Side-chain requirements of a minibinder against phosphoserine phosphatase 1

The site on phosphoserine phosphatase 1 from Peptostreptococcaceae posed a problem of mixed chemistry: a binder had to cover aromatic and aliphatic side chains while accommodating the charged groups among them. Variants of a 74-residue minibinder were ranked against this site, each in comparison with the current lead, the best design up to that point. All structures and binding effects described here were computed, and none was measured.

Target sequence: MVRLIFVRHGITEDNENMRLSGFIDSKLSEVGKSQVIKTAIRLKDENIDYIYSSPLSRAFHTAKEICKYANVDVKICEDFREMNFGKFDGLTFNEIKQNYEDDFNKLKEDSFSYKFPSGESLLEFHDRVSKAIDTIISKHKNNTVLISAHSGVIRSAISHILSRNHEYHWNFKIDNCSITIVEVIDGFGVMHTLNNTEHLR

Starting binder sequence: SRRVRNRRPFLRFAADFYGDHFDEFVAFVKSLAAEDDLMRARVYRNARGRKVLGVDADGDGRIDFALIVSFPPQ

Computed backbone of the complex, before any changes:
């Protein structure tokens, strides 16, 4: 069995401004930093054996705070970067709608296979996340593994673990600094906790 | 319908980036509905007095997406 603890990074300045944050290295806001501290304290007694993080600073900062209590070094997983929105990184939906009308309409009508210019599709994104999570599951039997990442990453990982496909990606709500716990035994995943934010109150 | 299957995930995607900026999300969805003959958007109050954004994504008269867009004060 492997116990996976997923943490979405704290609120960023781009989150506060309603901007898409994919490969852009958006920074935690002051609220986000406070959330991260509360989250690290909540997780101190979870007996974490390994910590993986997206290399993006919002997720890495979250992982480093958790690391202070877990006495475990942070490992970088490049495939846990948020979706690459390409040219649309840093834009709002209104800016995309106004300035890239044809792309906006394609995205509205098929968000899974639409490929962002200079970016990736959600299908491509799901593939890289799925491969990375399968590698972690196979490598860390009988361990508790924490993953500091992004909403899209957590949604794809959960959809893959539970259903072996991307179809439930949008069925999970994943809030900033939420805690999600999935237990996997012989490829069988069990959702233990989804989107818990009680520690942030 | 295919429109519901495609537009419901899109609206969830958009809602996540608006977060708790509910007025901005409501304005965004209303602008979509103003440009699409088959999309309708309405704000109404539920039985507990909370504002809800409801969207009929394909014009069939049924709400296909809904989000609570106000919370009572503490």
């Amino acid at each position: 069995m492997v116990r996976l603890i997923f943490v979405r990074h704290g609120i960023t300045e781009d989150n506060e401004n309603m901007r898409l944050s994919g490969f852009i290295d958006s920074k935690l806001s002051e609220v986000g930093k406070s959330q991260v501290i509360k989250t690290a304290i909540r997780l101190k007694d979870e007996n974490i054996d390994y910590i993986y993080s997206s290399p993006l600073s919002r997720a890495f900062h979250t992982a480093k705070e958790i690391c202070k209590y877990a006495n475990v070094d942070v490992k970088i997983c490049e495939d846990f970067r948020e979706m690459n929105f390409g040219k649309f990184d840093g834009l709002t939906f209104n800016e995309i709608k106004q300035n890239y009308e044809d792309d906006f309409n394609k995205l509205k009508e098929d968000s899974f296979s639409y490929k962002f210019p200079s970016g990736e599709s959600l299908l491509e994104f799901h593939d890289r996340v799925s491969k990375a999570i399968d590698t972690i599951i196979s490598k860390h039997k009988n361990n508790t593994v924490l993953i500091s990442a992004h909403s899209g990453v957590i949604r794809s990982a959960i959809s893959h673990i539970l259903s072996r496909n991307h179809e439930y990606h949008w069925n999970f709500k994943i809030d900033n600094c939420s805690i999600t716990i999935v237990e996997v035994i012989d490829g069988f995943g069990v959702m233990h906790t989804l989107n818990n934010t009680e520690h942030l109150r | 319908s295919r429109r519901v299957r495609n537009r419901r995930p899109f609206l969830r995607f958009a809602a996540d980036f608006y977060g708790d900026h509910f007025d901005e999300f409501v304005a965004f969805v209303k602008s979509l509905a103003a440009e699409d003959d088959l999309m309708r958007a309405r704000v109404y109050r539920n039985a507990r007095g909370r504002k809800v954004l409801g969207v009929d994504a394909d014009g069939d008269g049924r709400i296909d997406f809904a989000l609570i867009v106000s919370f009572p004060p503490q």

In the starting model, the binder's first helix lay across a hydrophobic surface that included target Phe85, Phe93, Phe104, Leu107 and Trp170. The following loop reached target Glu16 and Met18, and the second helix met target Met18, Phe93, Lys97 and Phe104.

Round 1. R7S replaced binder Arg7, a first-helix residue that formed a salt bridge with target Glu109 but sat near the like charge of target Lys108. Predicted affinity was essentially unchanged, and the starting design remained the lead. Ser7 made no lasting contact with the target, so the lost attraction and the relieved repulsion may have roughly cancelled.

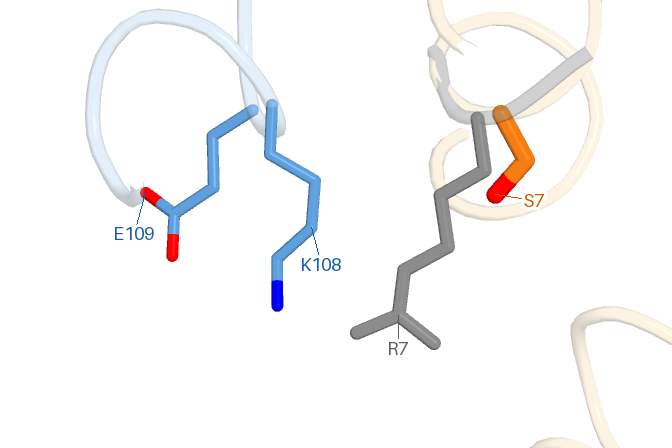
R7S beside target Lys108 and Glu109, with the old side chain in gray, the new one in orange and target residues in blue. Here and below, any dashes link polar atoms that lie close in one sampled model; the text goes by what most predictions agree on, which may be fewer bonds.

Round 2. H21N altered binder His21, the loop residue that hydrogen-bonded to the backbone of target Glu16 and rested against target Met18. The variant ranked about level with the lead and was not kept. Asn21 retained the Met18 contact without the hydrogen bond, suggesting that this bond contributed little.

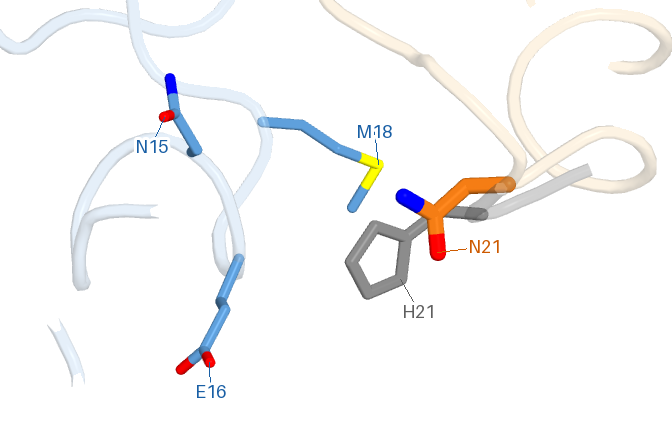
H21N with target Asn15, Glu16 and Met18.

Round 3. F13Y added a hydroxyl to binder Phe13, which projected from the first helix into a pocket of target Phe85, Phe93, Leu107, Phe116 and Trp170. Predicted affinity fell sharply. No reliable binding geometry emerged, so new contacts could not be assigned. A plausible cause was the cost of burying a polar group among hydrophobic side chains.

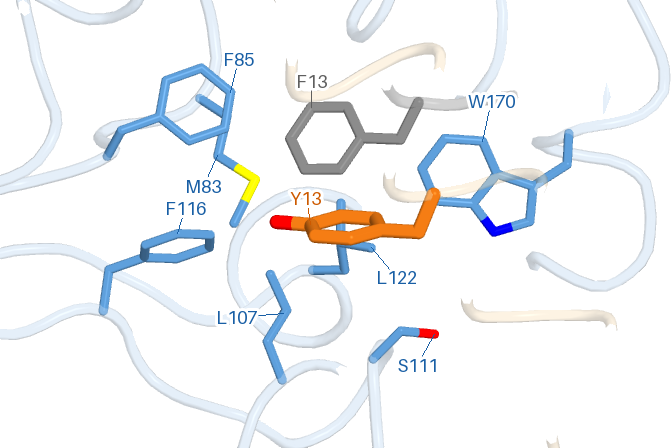
F13Y among target residues including Phe85, Leu107, Phe116 and Trp170.

Round 4. Y18F+H21Q changed binder Tyr18 in the first helix and His21 in the loop. Both touched target Met18, and His21 also bonded to the target Glu16 backbone. The pair came out far behind in the prediction, and the binder could not be placed with confidence. The earlier contacts did not explain so large a loss, and neither mutation was tested alone.

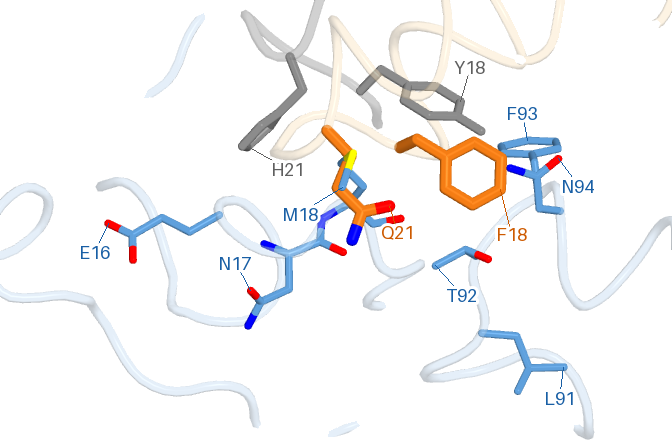
Y18F+H21Q laid onto the earlier design's pose, near target Glu16, Met18, Phe93 and Asn94.

Round 5. P9F+H21V replaced binder Pro9, which lay against target Trp170 from the first helix, and His21, the partner of target Glu16 and Met18. This variant ranked worse. Phe9 still met Trp170 and Val21 still met Met18, but the backbone hydrogen bond was gone. Elsewhere, binder Tyr18 gained target Phe93, binder Phe17 lost target Phe85, and binder Arg7 parted from target Lys108 and Glu109. These scattered changes suggested a shift in how the helix sat, which either mutation could have caused.

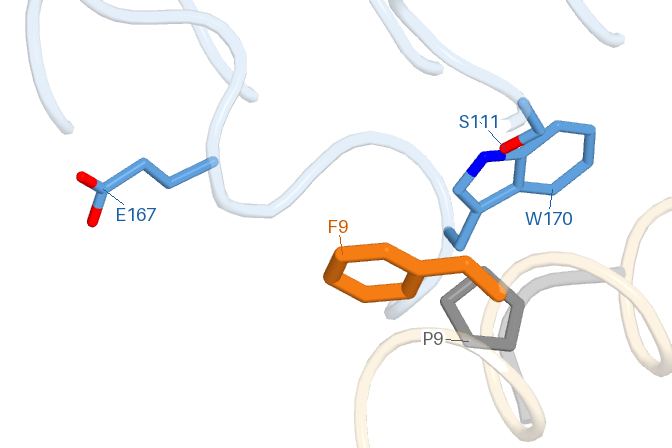
P9F with target Ser111, Glu167 and Trp170.

Round 6. F10W+H21L enlarged binder Phe10, a first-helix residue nestled among target Phe93, Phe104, Leu107 and Lys108, and substituted His21 beside target Glu16 and Met18. The result was a large fall in predicted affinity, with no dependable model of the complex. The indole may have been too bulky for the space, although a contribution from Leu21 could not be excluded.

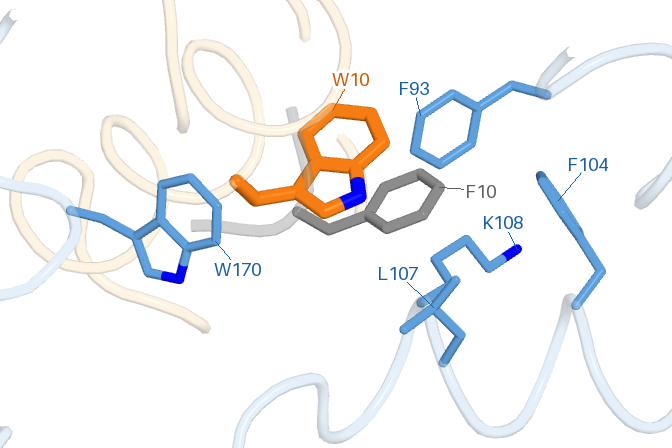
F10W laid onto the earlier design's pose, with target Phe93, Phe104, Leu107, Lys108 and Trp170.

Round 7. P9F+F10M changed adjacent binder residues: Pro9, next to target Trp170, and Phe10, next to target Phe93, Phe104, Leu107 and Lys108. The variant came out behind in the prediction. Phe9 reached target Phe112 as well as Trp170, whereas Met10 held only Phe104 and Lys108, and binder Arg7 lost its salt bridge to target Glu109. Methionine probably filled the phenyl ring's space incompletely, but its effect could not be separated from that of Phe9.

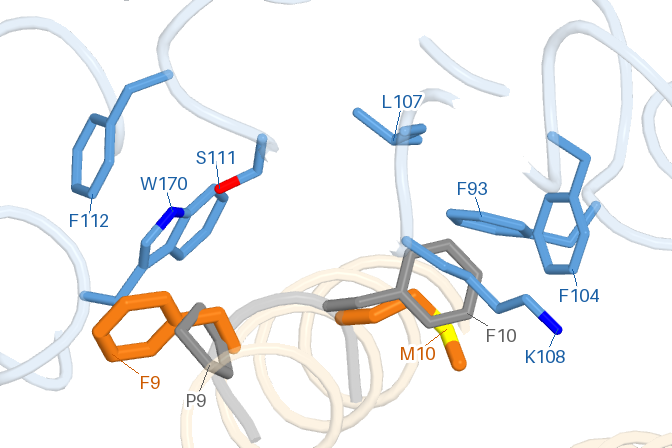
P9F+F10M with target Phe93, Phe104, Leu107, Lys108, Phe112 and Trp170.

Round 8. F10E put a carboxylate where binder Phe10 had touched target Phe93, Phe104, Leu107 and Lys108. It ranked far worse, and its position on the target was uncertain. Despite the nearby lysine, this largely nonpolar pocket probably could not repay the loss of ring packing and the cost of stripping water from a charge.

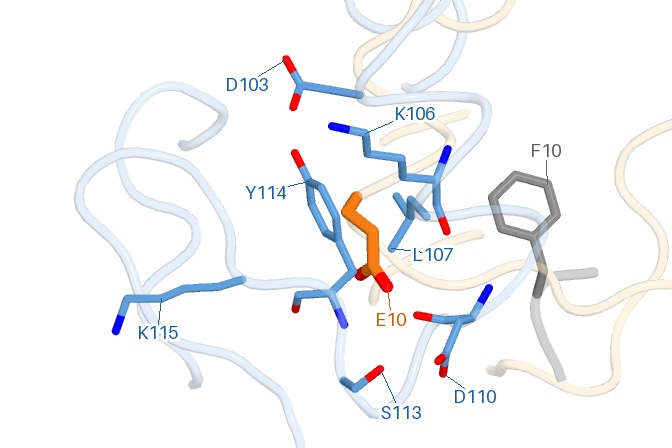
F10E laid onto the earlier design's pose, with target residues including Asp103, Lys106, Leu107 and Asp110.

Round 9. N6R+F10G replaced binder Asn6, a first-helix residue that touched target Glu109 and hydrogen-bonded to its backbone, and removed the Phe10 side chain from the pocket at target Phe93 and Phe104. Predicted affinity dropped steeply, and no trustworthy pose was obtained. Glycine would be expected to leave a cavity and loosen the helix, while the part played by Arg6 remained unknown.

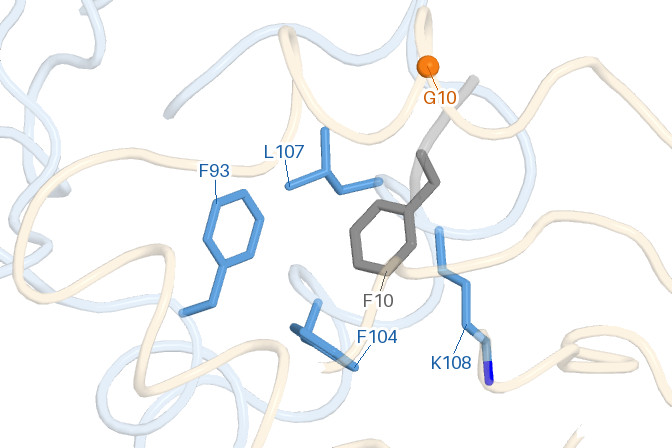
F10G laid onto the earlier design's pose, facing target Phe93, Phe104, Leu107 and Lys108.

Round 10. E24K reversed the charge of binder Glu24, which leaned on target Met18 from the second helix. The ranking hardly moved, leaving the starting design as the current lead. Lys24 kept the Met18 contact, and binder Phe17 additionally touched target Arg19. Packing against methionine probably relied on the aliphatic stem that glutamate and lysine share, with little regard to charge.

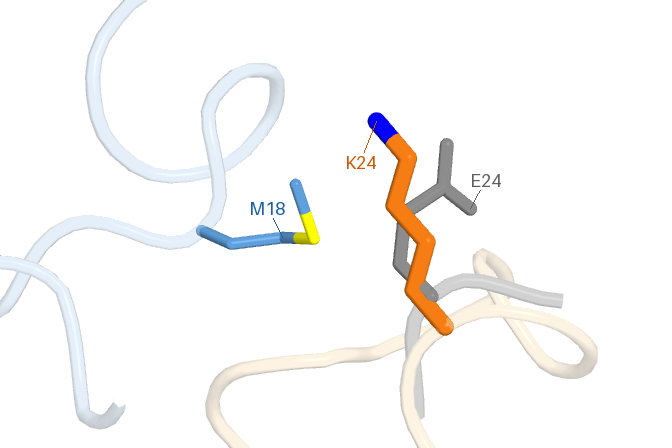
E24K next to target Met18.

Round 11. R12Y exchanged binder Arg12, which lay along target Trp170 from the first helix, for an aromatic residue. Predicted affinity rose, and the variant became the current lead. Tyr12 also contacted Trp170, while binder Asp16 gained a hydrogen bond to target Ser151, binder Arg7 packed against target Glu109, and binder Tyr18 reached target Phe93. The tyrosine ring may have matched the indole better than the flexible arginine did, helping the rest of the helix to settle.

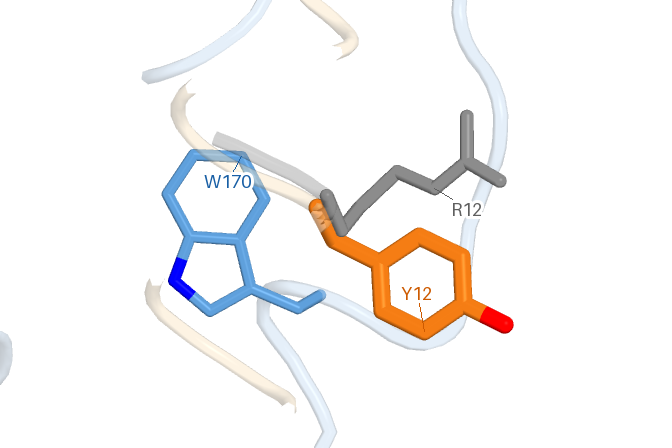
R12Y next to target Trp170.

Round 12. F10S, made in the lead now carrying Tyr12, placed a small polar residue where binder Phe10 met target Phe93, Phe104, Leu107 and Lys108. The prediction put it far behind and gave no well-defined complex. Serine presumably left most of this hydrophobic patch uncovered.

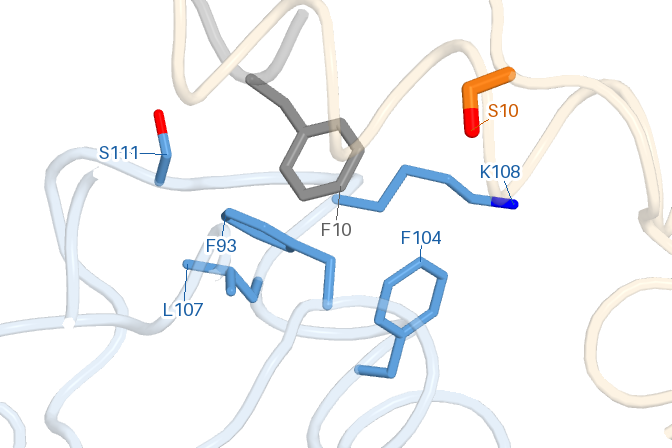
F10S laid onto the earlier design's pose, with target Phe93, Phe104, Leu107, Lys108 and Ser111.

Round 13. F10Y added a hydroxyl to the ring of binder Phe10, which contacted the same target residues. This mutation ranked far worse, with no secure placement of the binder. Aromatic character alone was evidently insufficient. Together with the earlier substitutions, the result suggested a pocket selective for both the shape and the nonpolar edge of a phenyl ring.

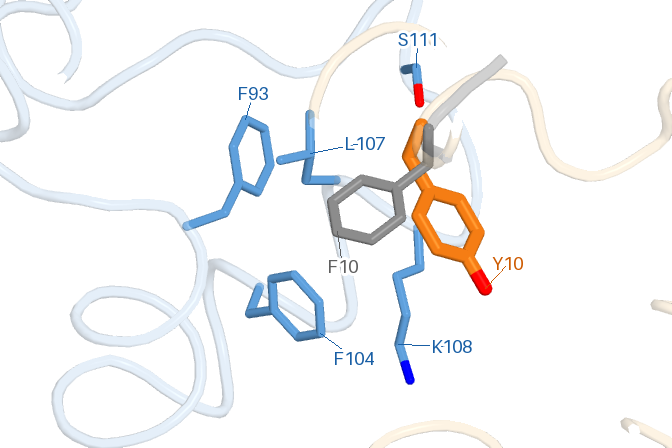
F10Y with target Phe93, Phe104, Leu107, Lys108 and Ser111.

Round 14. F13V+L32Y shortened binder Phe13, in the pocket lined by target Phe85, Phe116 and Trp170, and enlarged binder Leu32, which touched target Lys97 and Phe104 from the second helix. Predicted affinity fell by a wide margin, and the bound arrangement was unresolved. Valine may have underfilled the pocket, tyrosine may have crowded the second helix, or both.

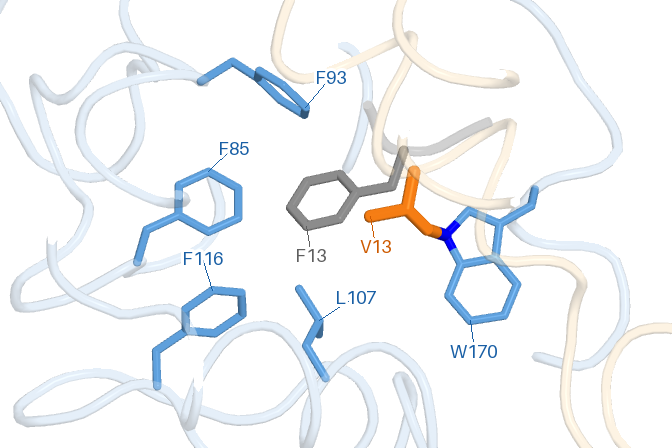
F13V with target Phe85, Phe93, Leu107, Phe116 and Trp170.

Round 15. F17V shortened binder Phe17, a first-helix residue in contact with target Leu20, Phe85 and Phe93. It came out ahead in the prediction and was carried forward with R12Y. Val17 kept Leu20 and Phe93, gave up Phe85 and picked up target Met18, while binder Phe13 now reached target Leu20. The smaller hydrophobic side chain may have let the helix fit more closely against this target loop.

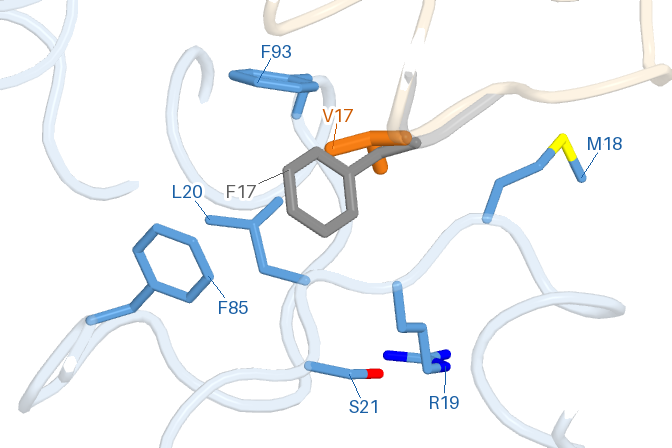
F17V with target Met18, Arg19, Leu20, Phe85 and Phe93.

Round 16. F10V+D16M replaced binder Phe10, in its pocket at target Phe93 and Phe104, and binder Asp16. In the current lead, this first-helix aspartate formed salt bridges with target Arg8 and Arg155 and a hydrogen bond with target Ser151. The variant ranked far worse and yielded no credible pose. Lost ring packing and lost charge pairing were both plausible causes, so the importance of Asp16 itself was not established.

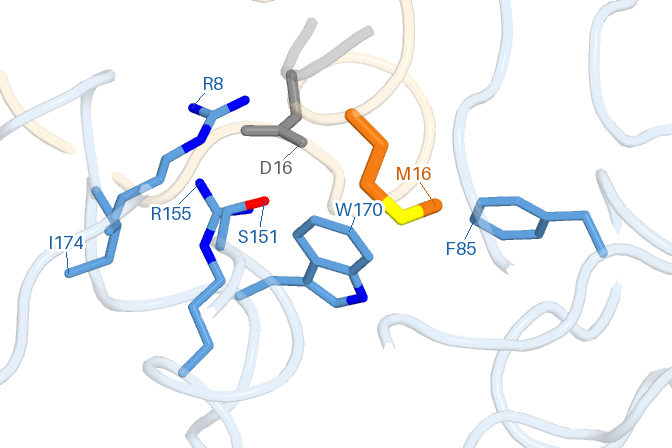
D16M laid onto the earlier design's pose, near target Arg8, Ser151, Arg155 and Trp170.

Round 17. R7L+P9N changed binder Arg7, which packed and paired with target Glu109 close to target Lys108, and binder Pro9, which by then touched target Phe112 and Trp170. Predicted affinity rose, and both mutations entered the lead. Leu7 lay against Lys108, and Asn9 kept the proline's partners. Binder Phe13 lost target Leu20, binder Asp16 lost its bridge to target Arg8, and binder Asp36 no longer sat near the like charge of target Glu109. Reduced repulsion, packing on the lysine stem or removal of a helical proline could each have helped, but neither mutation was isolated.

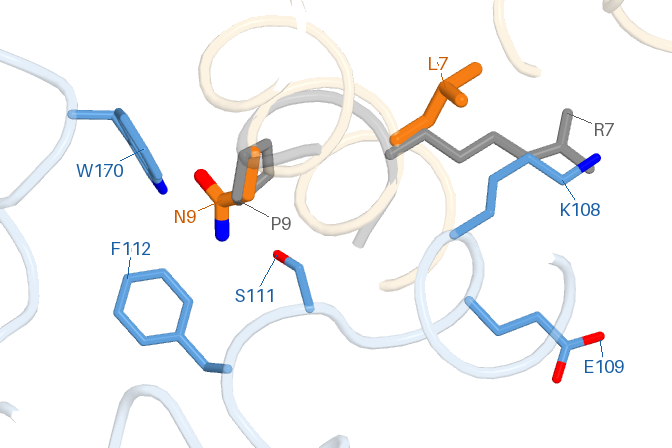
R7L+P9N with target Lys108, Glu109, Ser111, Phe112 and Trp170.

The best design overall carried R7L+P9N+R12Y+F17V. It ranked far better than the starting design, and its interface was predicted with confidence.

Final binder sequence: SRRVRNLRNFLYFAADVYGDHFDEFVAFVKSLAAEDDLMRARVYRNARGRKVLGVDADGDGRIDFALIVSFPPQ

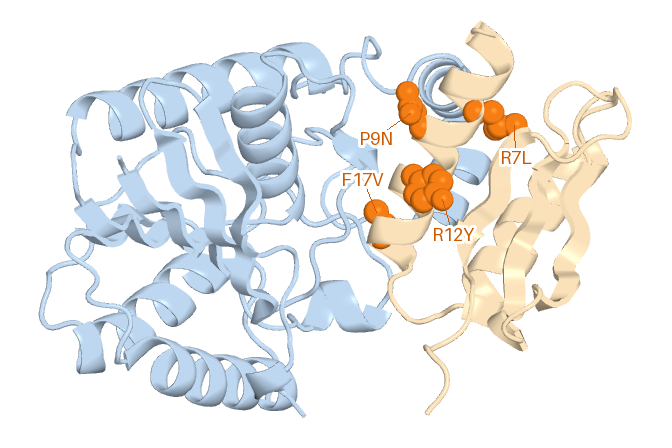
The whole final complex, with the target in pale blue, the binder in pale orange and side chains that differ from the start as orange spheres.

Taken together, the predictions favored a binder anchored by first-helix phenylalanines: Phe10 against target Phe93, Phe104, Leu107 and Lys108, and Phe13 in the adjoining pocket extending to target Phe85, Phe116 and Trp170. Around these, they preferred tyrosine to arginine at binder position 12, beside target Trp170, and compact valine to phenylalanine at position 17, beside the target loop from Met18 to Leu20. Binder Leu7 and Asn9 were favored as a pair.

The best model also retained binder Asp16 against target Ser151 and Arg155, hydrophobic binder Phe28 and Leu32 over target Phe104, and binder Glu35 paired with target Lys97, although none of these was varied alone. Peripheral positions appeared more permissive, accepting asparagine at binder position 21 and either charge at position 24. The predictions disfavored both combinations containing phenylalanine at position 9, the Y18F+H21Q pair and, above all, replacement of binder Phe10 or Phe13, where even an added hydroxyl carried a large predicted cost.